User: The target is a DUF309 domain-containing protein from a Marinimicrobia bacterium.

Target sequence: MTKEEKLFNKGIIAFNNRQFYDAHEFWEDLWLNYKLEDAKFVQGLIQLAVSYFHFFNKNLNGARSMMKKCLTKFEPYQRVRGVDVISLKTQIIRVQNYFNEIEDTSIIEDSYIIILKVIHE

Starting nanobody, numbered sequentially: QVQLVESGGGLVQAGGSLRLSCTASGRSFSDYAMAWFRQAPGKERDRVSAIGNILGRTWYHDSVKGRFTISRDNAKNTVYLQMNSLKPEDTAVYYCAAITVDDSGDGGRKEYWGQGTQVTVSS

Modelled complex:
């Protein structure tokens, strides 16, 4: 497994364990150090992680802003690196609507915390 | 789409300090990760430091940790490199780089480079 692939996978693992700051670090290292054809997708993942990072640090405005930005980054993709981006965009829209409806960050049901599935064919 | 102008280089005695600045023209400075690279004669260009655009995370090459500090001021479209305790081995041309994604194209990574500023550290 290449250093590039390791960084991507570490980000996925960290994100799914709700280590959102760590996920952002792994994916940021990936897009800063490698000349990626899918850099926009990776930056979308960084923004998604940072949205939840802001949420759990009681920054609802930052969470809303980053969720909106990541949705824009994912727009041209259907499937990248084994991730079903069509499904991911649907999940992001659901979370975005939730963040826009609530008044504070005190409670979130687990169903609003996205789990990234990587399936290679 | 962005132009970068470095300043602040020059000649300095070992142990001295310099502050490099890089001012970006154009829009959306807050969308760029910023980095400083250096290239000494006969050497490859190496990344010295970088600062992220999303949470402001910083990186330092091991050879400059504790001596150099990167910072950015998004209101002034400027990234800085404060260089303290300078050594002759820090002598190089220092380049500012801006790193982003191509939002209008295929989503690839884009790099923009300045012209460089010479730093010479004499013993």

All structures and binding changes here are a model's predictions, not measurements. Would R57G/D102S likely compromise the binder's hold on the target?

Advisor: Yes, it likely would. In the binder's CDR2, R57 lies against target H24 and E25 and forms salt bridges with E25, E28 and D29. Glycine leaves this acidic patch almost unattended. Binder position 102 only grazes target K40 either way, so the missing arginine is the likelier cause.

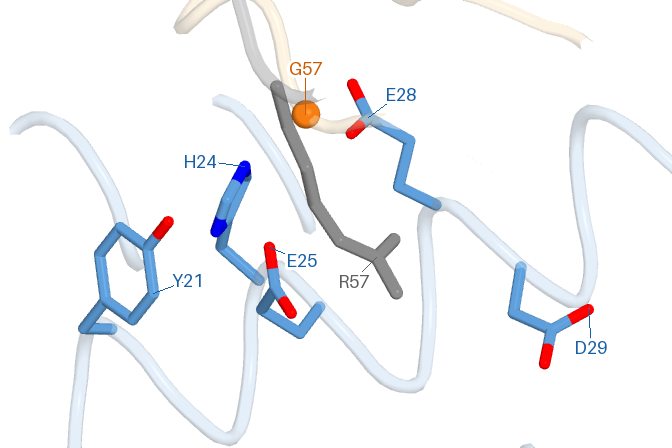
R57G near target E25, E28 and D29, with the old side chain gray, the new one orange and target residues blue. Each close-up shows one of several predicted models, with close polar atoms joined by dashes; only those that persist from model to model count as bonds in the text.

User: What does G52E do to affinity?

Advisor: It is predicted to reduce it sharply. G52 in CDR2 sits just beside target E28, and with glutamate there the model cannot place the binder reliably. Crowding and charge repulsion are plausible reasons.

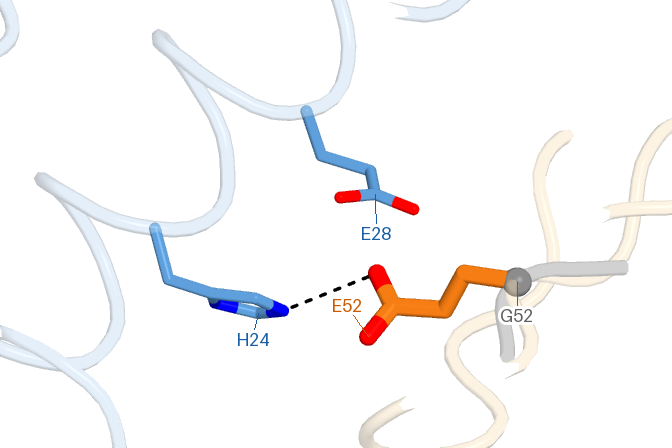
G52E with target H24 and E28.

User: Before I order S104E/D106G, does it hurt binding?

Advisor: No, it is predicted to help, and this variant becomes the baseline. In CDR3, position 104 has no lasting target contact before or after. D106 brushes target E37 and Y77, and glycine brushes only E37. Removing an acid near E37 may ease repulsion, but the contacts offer no clear explanation, and neither change is tested alone.

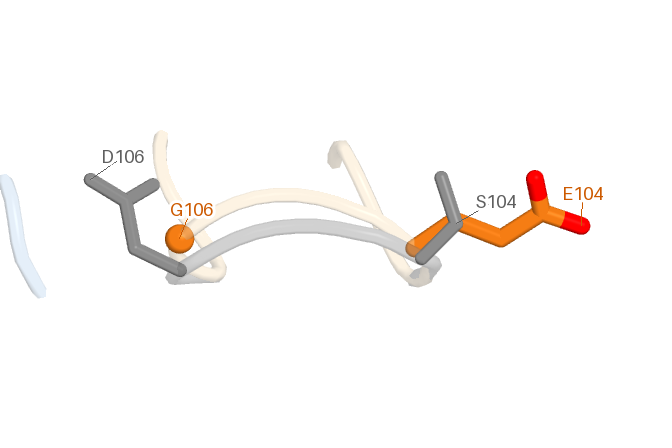
S104E/D106G, with no target residue near enough to show.

User: Does I54L/G107A make this a weaker binder?

Advisor: Yes, weaker in the prediction. Leucine at CDR2 position 54 keeps isoleucine's contact with target I46 and V50 and adds Q47 and M66. Alanine keeps G107's backbone hydrogen bonds to target A39 and K40. Elsewhere in CDR3, however, D103 loses its salt bridge to target K73, and R109 loses backbone links to target W31 and L36. A shifted loop may outweigh the added packing.

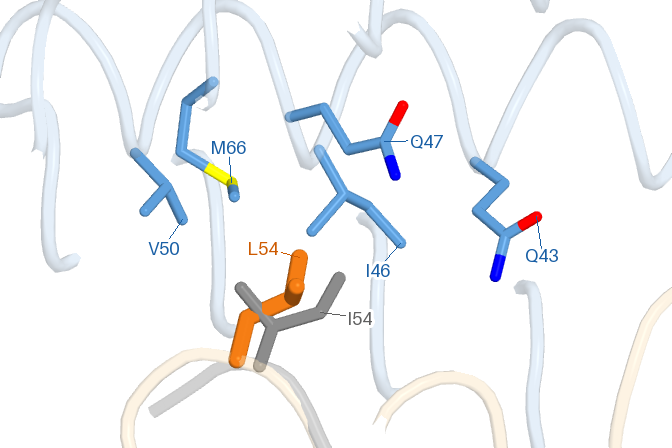
I54L among target I46, Q47, V50 and M66.

User: Can you tell me whether I99V/R109S damages the interface?

Advisor: Yes, binding likely suffers badly. I99 in CDR3 rests on target W31 and L32, whereas the shorter valine scarcely reaches W31. Serine at 109 stays with target K35 and L36 but loses arginine's hydrogen bonds to the W31 and L32 backbone. Both changes thus retreat from the same helix end.

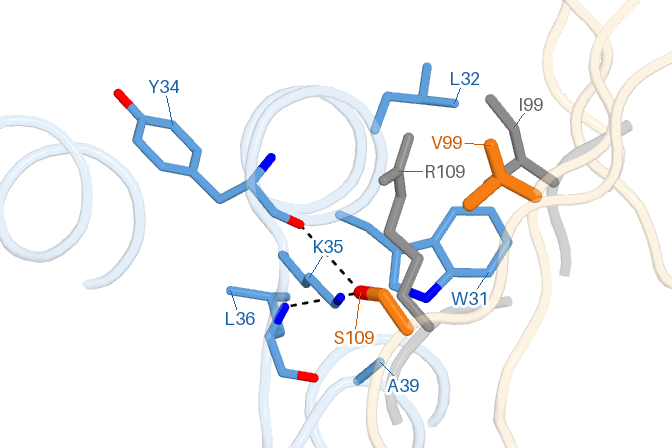
I99V/R109S near target W31, L32, K35 and L36.

User: What happens when the binder carries G107S?

Advisor: Binding probably deteriorates. Serine preserves the backbone bonds to target A39 and K40 and adds contact with Y77. Yet binder D103 again parts from target K73, and binder R109 loses its backbone bond to target L36. Alanine shows the same losses, suggesting that a side chain here disturbs CDR3.

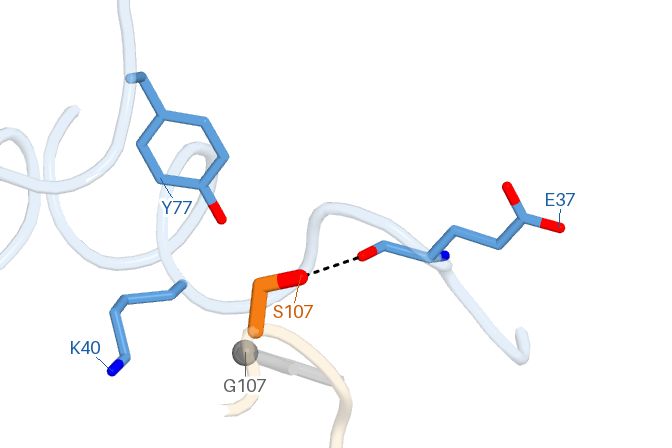
G107S beside target E37, K40 and Y77.

User: Would I99P likely loosen the binder's hold?

Advisor: Yes, likely by a lot. Isoleucine covers target W31 and L32, while the proline variant has no dependable modelled position on the target. Proline lacks a backbone NH and restricts the chain, so it may distort the base of CDR3.

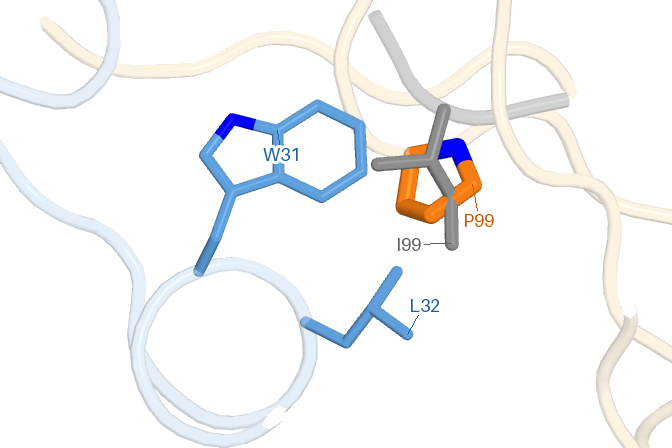
I99P overlaid on the baseline's pose, with target W31 and L32.

User: What does I99T/R109V do to affinity?

Advisor: It lowers predicted affinity greatly. The model settles on no trustworthy complex, so the new contacts are unknown. Threonine is smaller and more polar than the isoleucine facing target W31 and L32, and valine's side chain cannot hydrogen-bond to their backbone as arginine does. Either could be responsible.

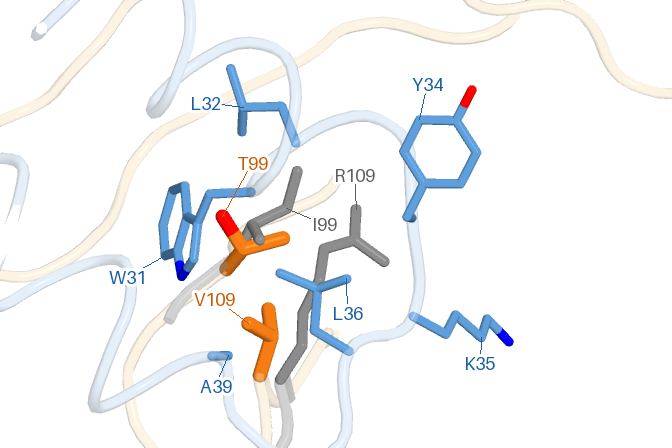
I99T/R109V overlaid on the baseline's pose, near target W31, L32 and L36.

User: Before W59Y/T100W goes on the order sheet, does it hurt binding?

Advisor: Yes, binding is expected to suffer. Tyrosine at CDR2 position 59 still lies against target E28 and L32, but hydrogen-bonds to E28 where tryptophan bonds to D29. Binder R57 loses its salt bridges to both acids, so the altered bonding may unsettle it. Position 100 in CDR3 only skims target W31, even as tryptophan.

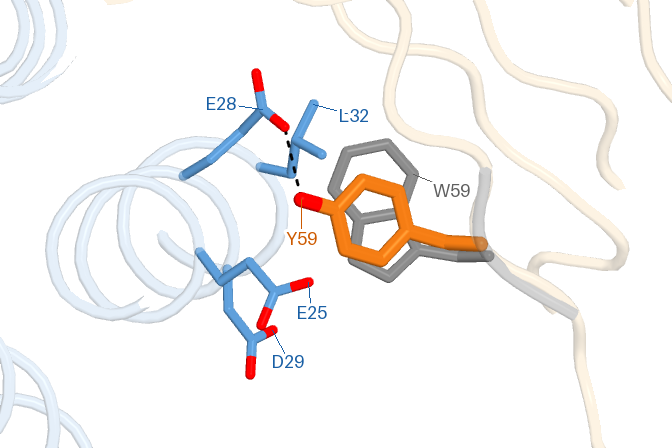
W59Y with target E28, D29 and L32.

User: Does T100V/R109H weaken the binder?

Advisor: Yes, it is predicted to be much weaker. Binder position 100 remains marginal. Histidine at 109 bonds to the backbone of target W31 and Y34 and touches W31, L36 and A39, but gives up arginine's bonds to L32 and L36. Binder I99 also leaves target L32, and the bridge to target K73 breaks. Histidine may be too short to hold the loop as arginine does.

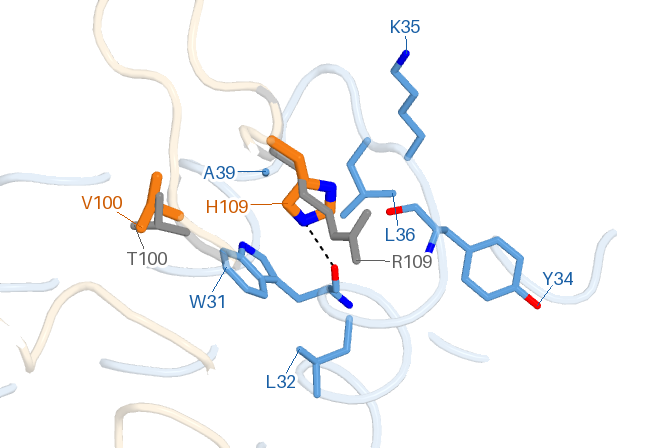
T100V/R109H near target W31, L32, Y34 and L36.

User: Would R57K/G107L damage the interface?

Advisor: Yes, binding likely suffers heavily. Lysine keeps the salt bridge to target E25 but not those to E28 and D29. Leucine at 107 retains the backbone bonds and reaches target P76 and Y77, while CDR3 loses the same K73 and L36 links as with serine. Both changes may contribute.

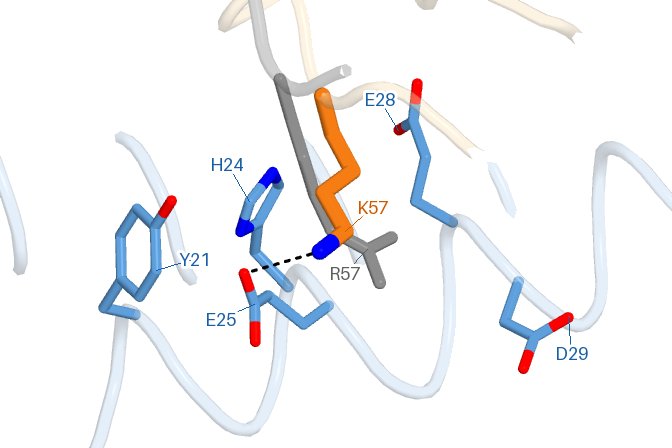
R57K facing target E25, E28 and D29.

User: What happens to binding with I99V/T100Y?

Advisor: It probably declines. Valine holds target W31 but misses L32, and tyrosine, like threonine, hardly meets W31. Binder R109 also loses its backbone bond to target L36. The drop is smaller than with I99V/R109S, hinting that the arginine matters.

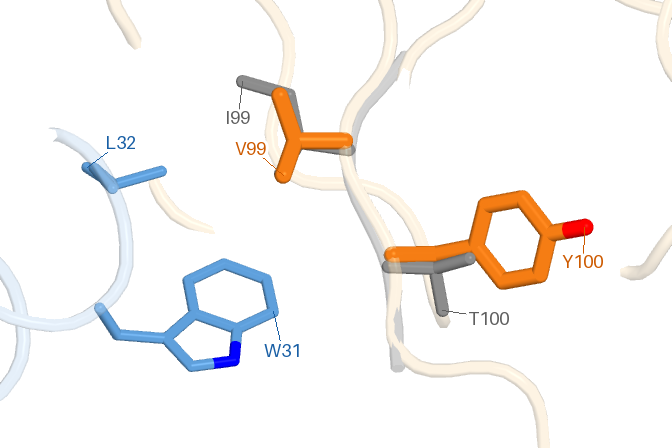
I99V/T100Y near target W31 and L32.

User: Would R57H/D103E likely compromise the hold?

Advisor: Unlikely; the hold probably tightens, and this becomes the baseline. Histidine gives up arginine's salt bridges but nestles against target E25 and E28 and hydrogen-bonds to D29. Glutamate, longer than aspartate, keeps the bridge to target K73 and adds one to K40. Binder R47 and A50 also gain contact with target N33 and L32, respectively, though binder I99 slips off L32. Neither change can be credited alone, but a firm positive charge at 57 appears dispensable.

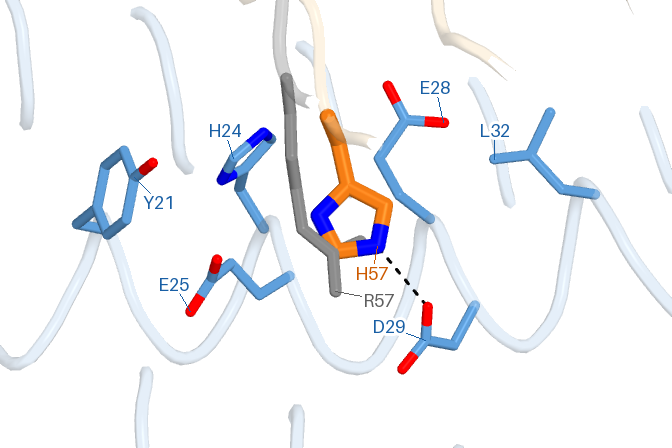
R57H alongside target E25, E28 and D29.

User: What does G52E/G107V do to affinity?

Advisor: It is predicted to cut it steeply. Where G52 barely meets the target, glutamate hydrogen-bonds to H24 but presses against the like-charged E28, and binder H57 loses contact with E28. Valine at 107 keeps the backbone bonds and touches target P76 and Y77, while binder E103 loses its bridge to target K40. Both results fit a preference for glycine.

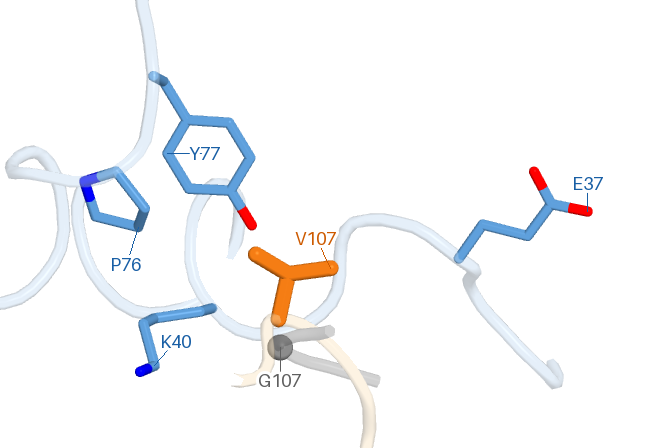
G107V near target K40, P76 and Y77.

User: Before I order G52V/R109W, does it hurt binding?

Advisor: Yes, predicted binding falls a long way. Valine fills the space beside target E28. Tryptophan lies along target K35 and L36 but drops arginine's bonds to the W31 and L32 backbone. Binder R47 and A50 lose their contacts, while binder D31 finds target K69 and K73, suggesting that the nanobody shifts. Bulk alone may be a problem at 52, though R109W clouds that reading.

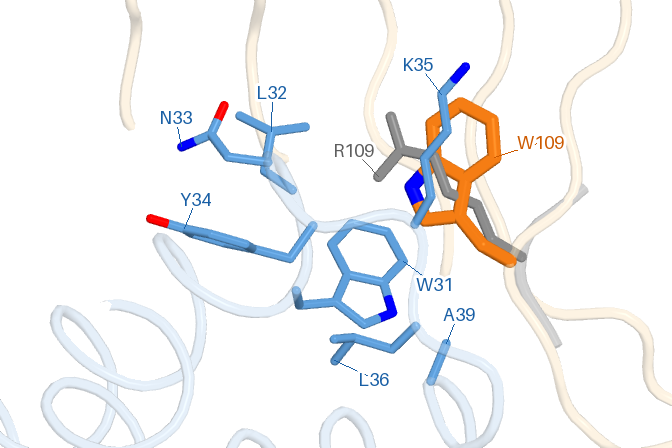
R109W near target W31, L32, K35 and L36.

User: Does A33G make this a weaker binder?

Advisor: No, a stronger one by prediction, so it becomes the baseline. A33 in CDR1 sits against target W31, whereas glycine only brushes W31 and L32. In exchange, binder I99 regains target L32, binder H57 settles against target D29, and binder R109 adds a bond to the backbone of target Y34. Removing the methyl group may let these neighbors seat more closely.

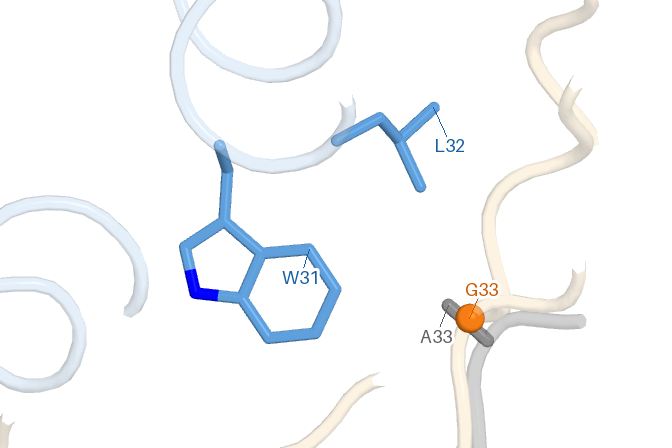
A33G with target W31 and L32.

User: Which design comes out best overall?

Advisor: The one carrying A33G/R57H/D103E/S104E/D106G. It is predicted to bind far better than the starting nanobody, with a confidently modelled interface.

Final sequence: QVQLVESGGGLVQAGGSLRLSCTASGRSFSDYGMAWFRQAPGKERDRVSAIGNILGHTWYHDSVKGRFTISRDNAKNTVYLQMNSLKPEDTAVYYCAAITVDEEGGGGRKEYWGQGTQVTVSS

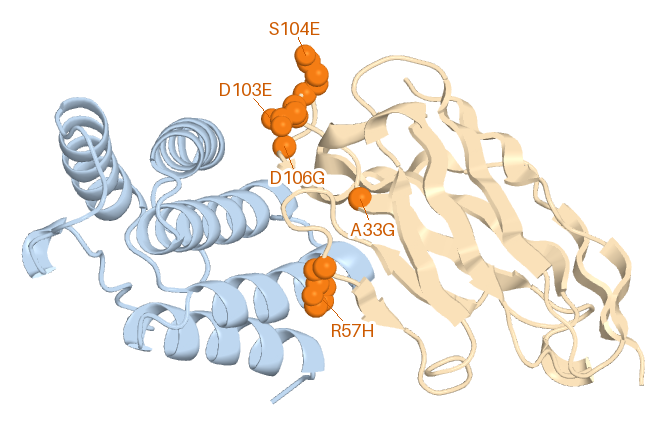
The final complex, with the target pale blue, the binder pale orange and the side chains that differ from the start as orange spheres.

User: What does this target want from a binder?

Advisor: The predictions favor hydrophobic cover in two places. Binder I54 and L55 meet the patch of target Y21, H24, I46, V50 and F53, and binder I99 and V101 meet target W31, with I99 also reaching L32. Around these, they favor arginine at binder 109 to bond with the target backbone from W31 to Y34, and an acid at 103 for target K40 and K73. Target E25, E28 and D29 accept a hydrogen-bonding histidine at binder 57, at least together with E103, and tryptophan remains the preferred residue at 59.

Glycine is favored at binder 33, 52 and 107, where a side chain seems to cost more in neighboring contacts than it gains. The predictions argue against an acid beside target E28, a shorter residue or proline at binder 99, and replacing binder R109, and they show no benefit from bulk at binder 100.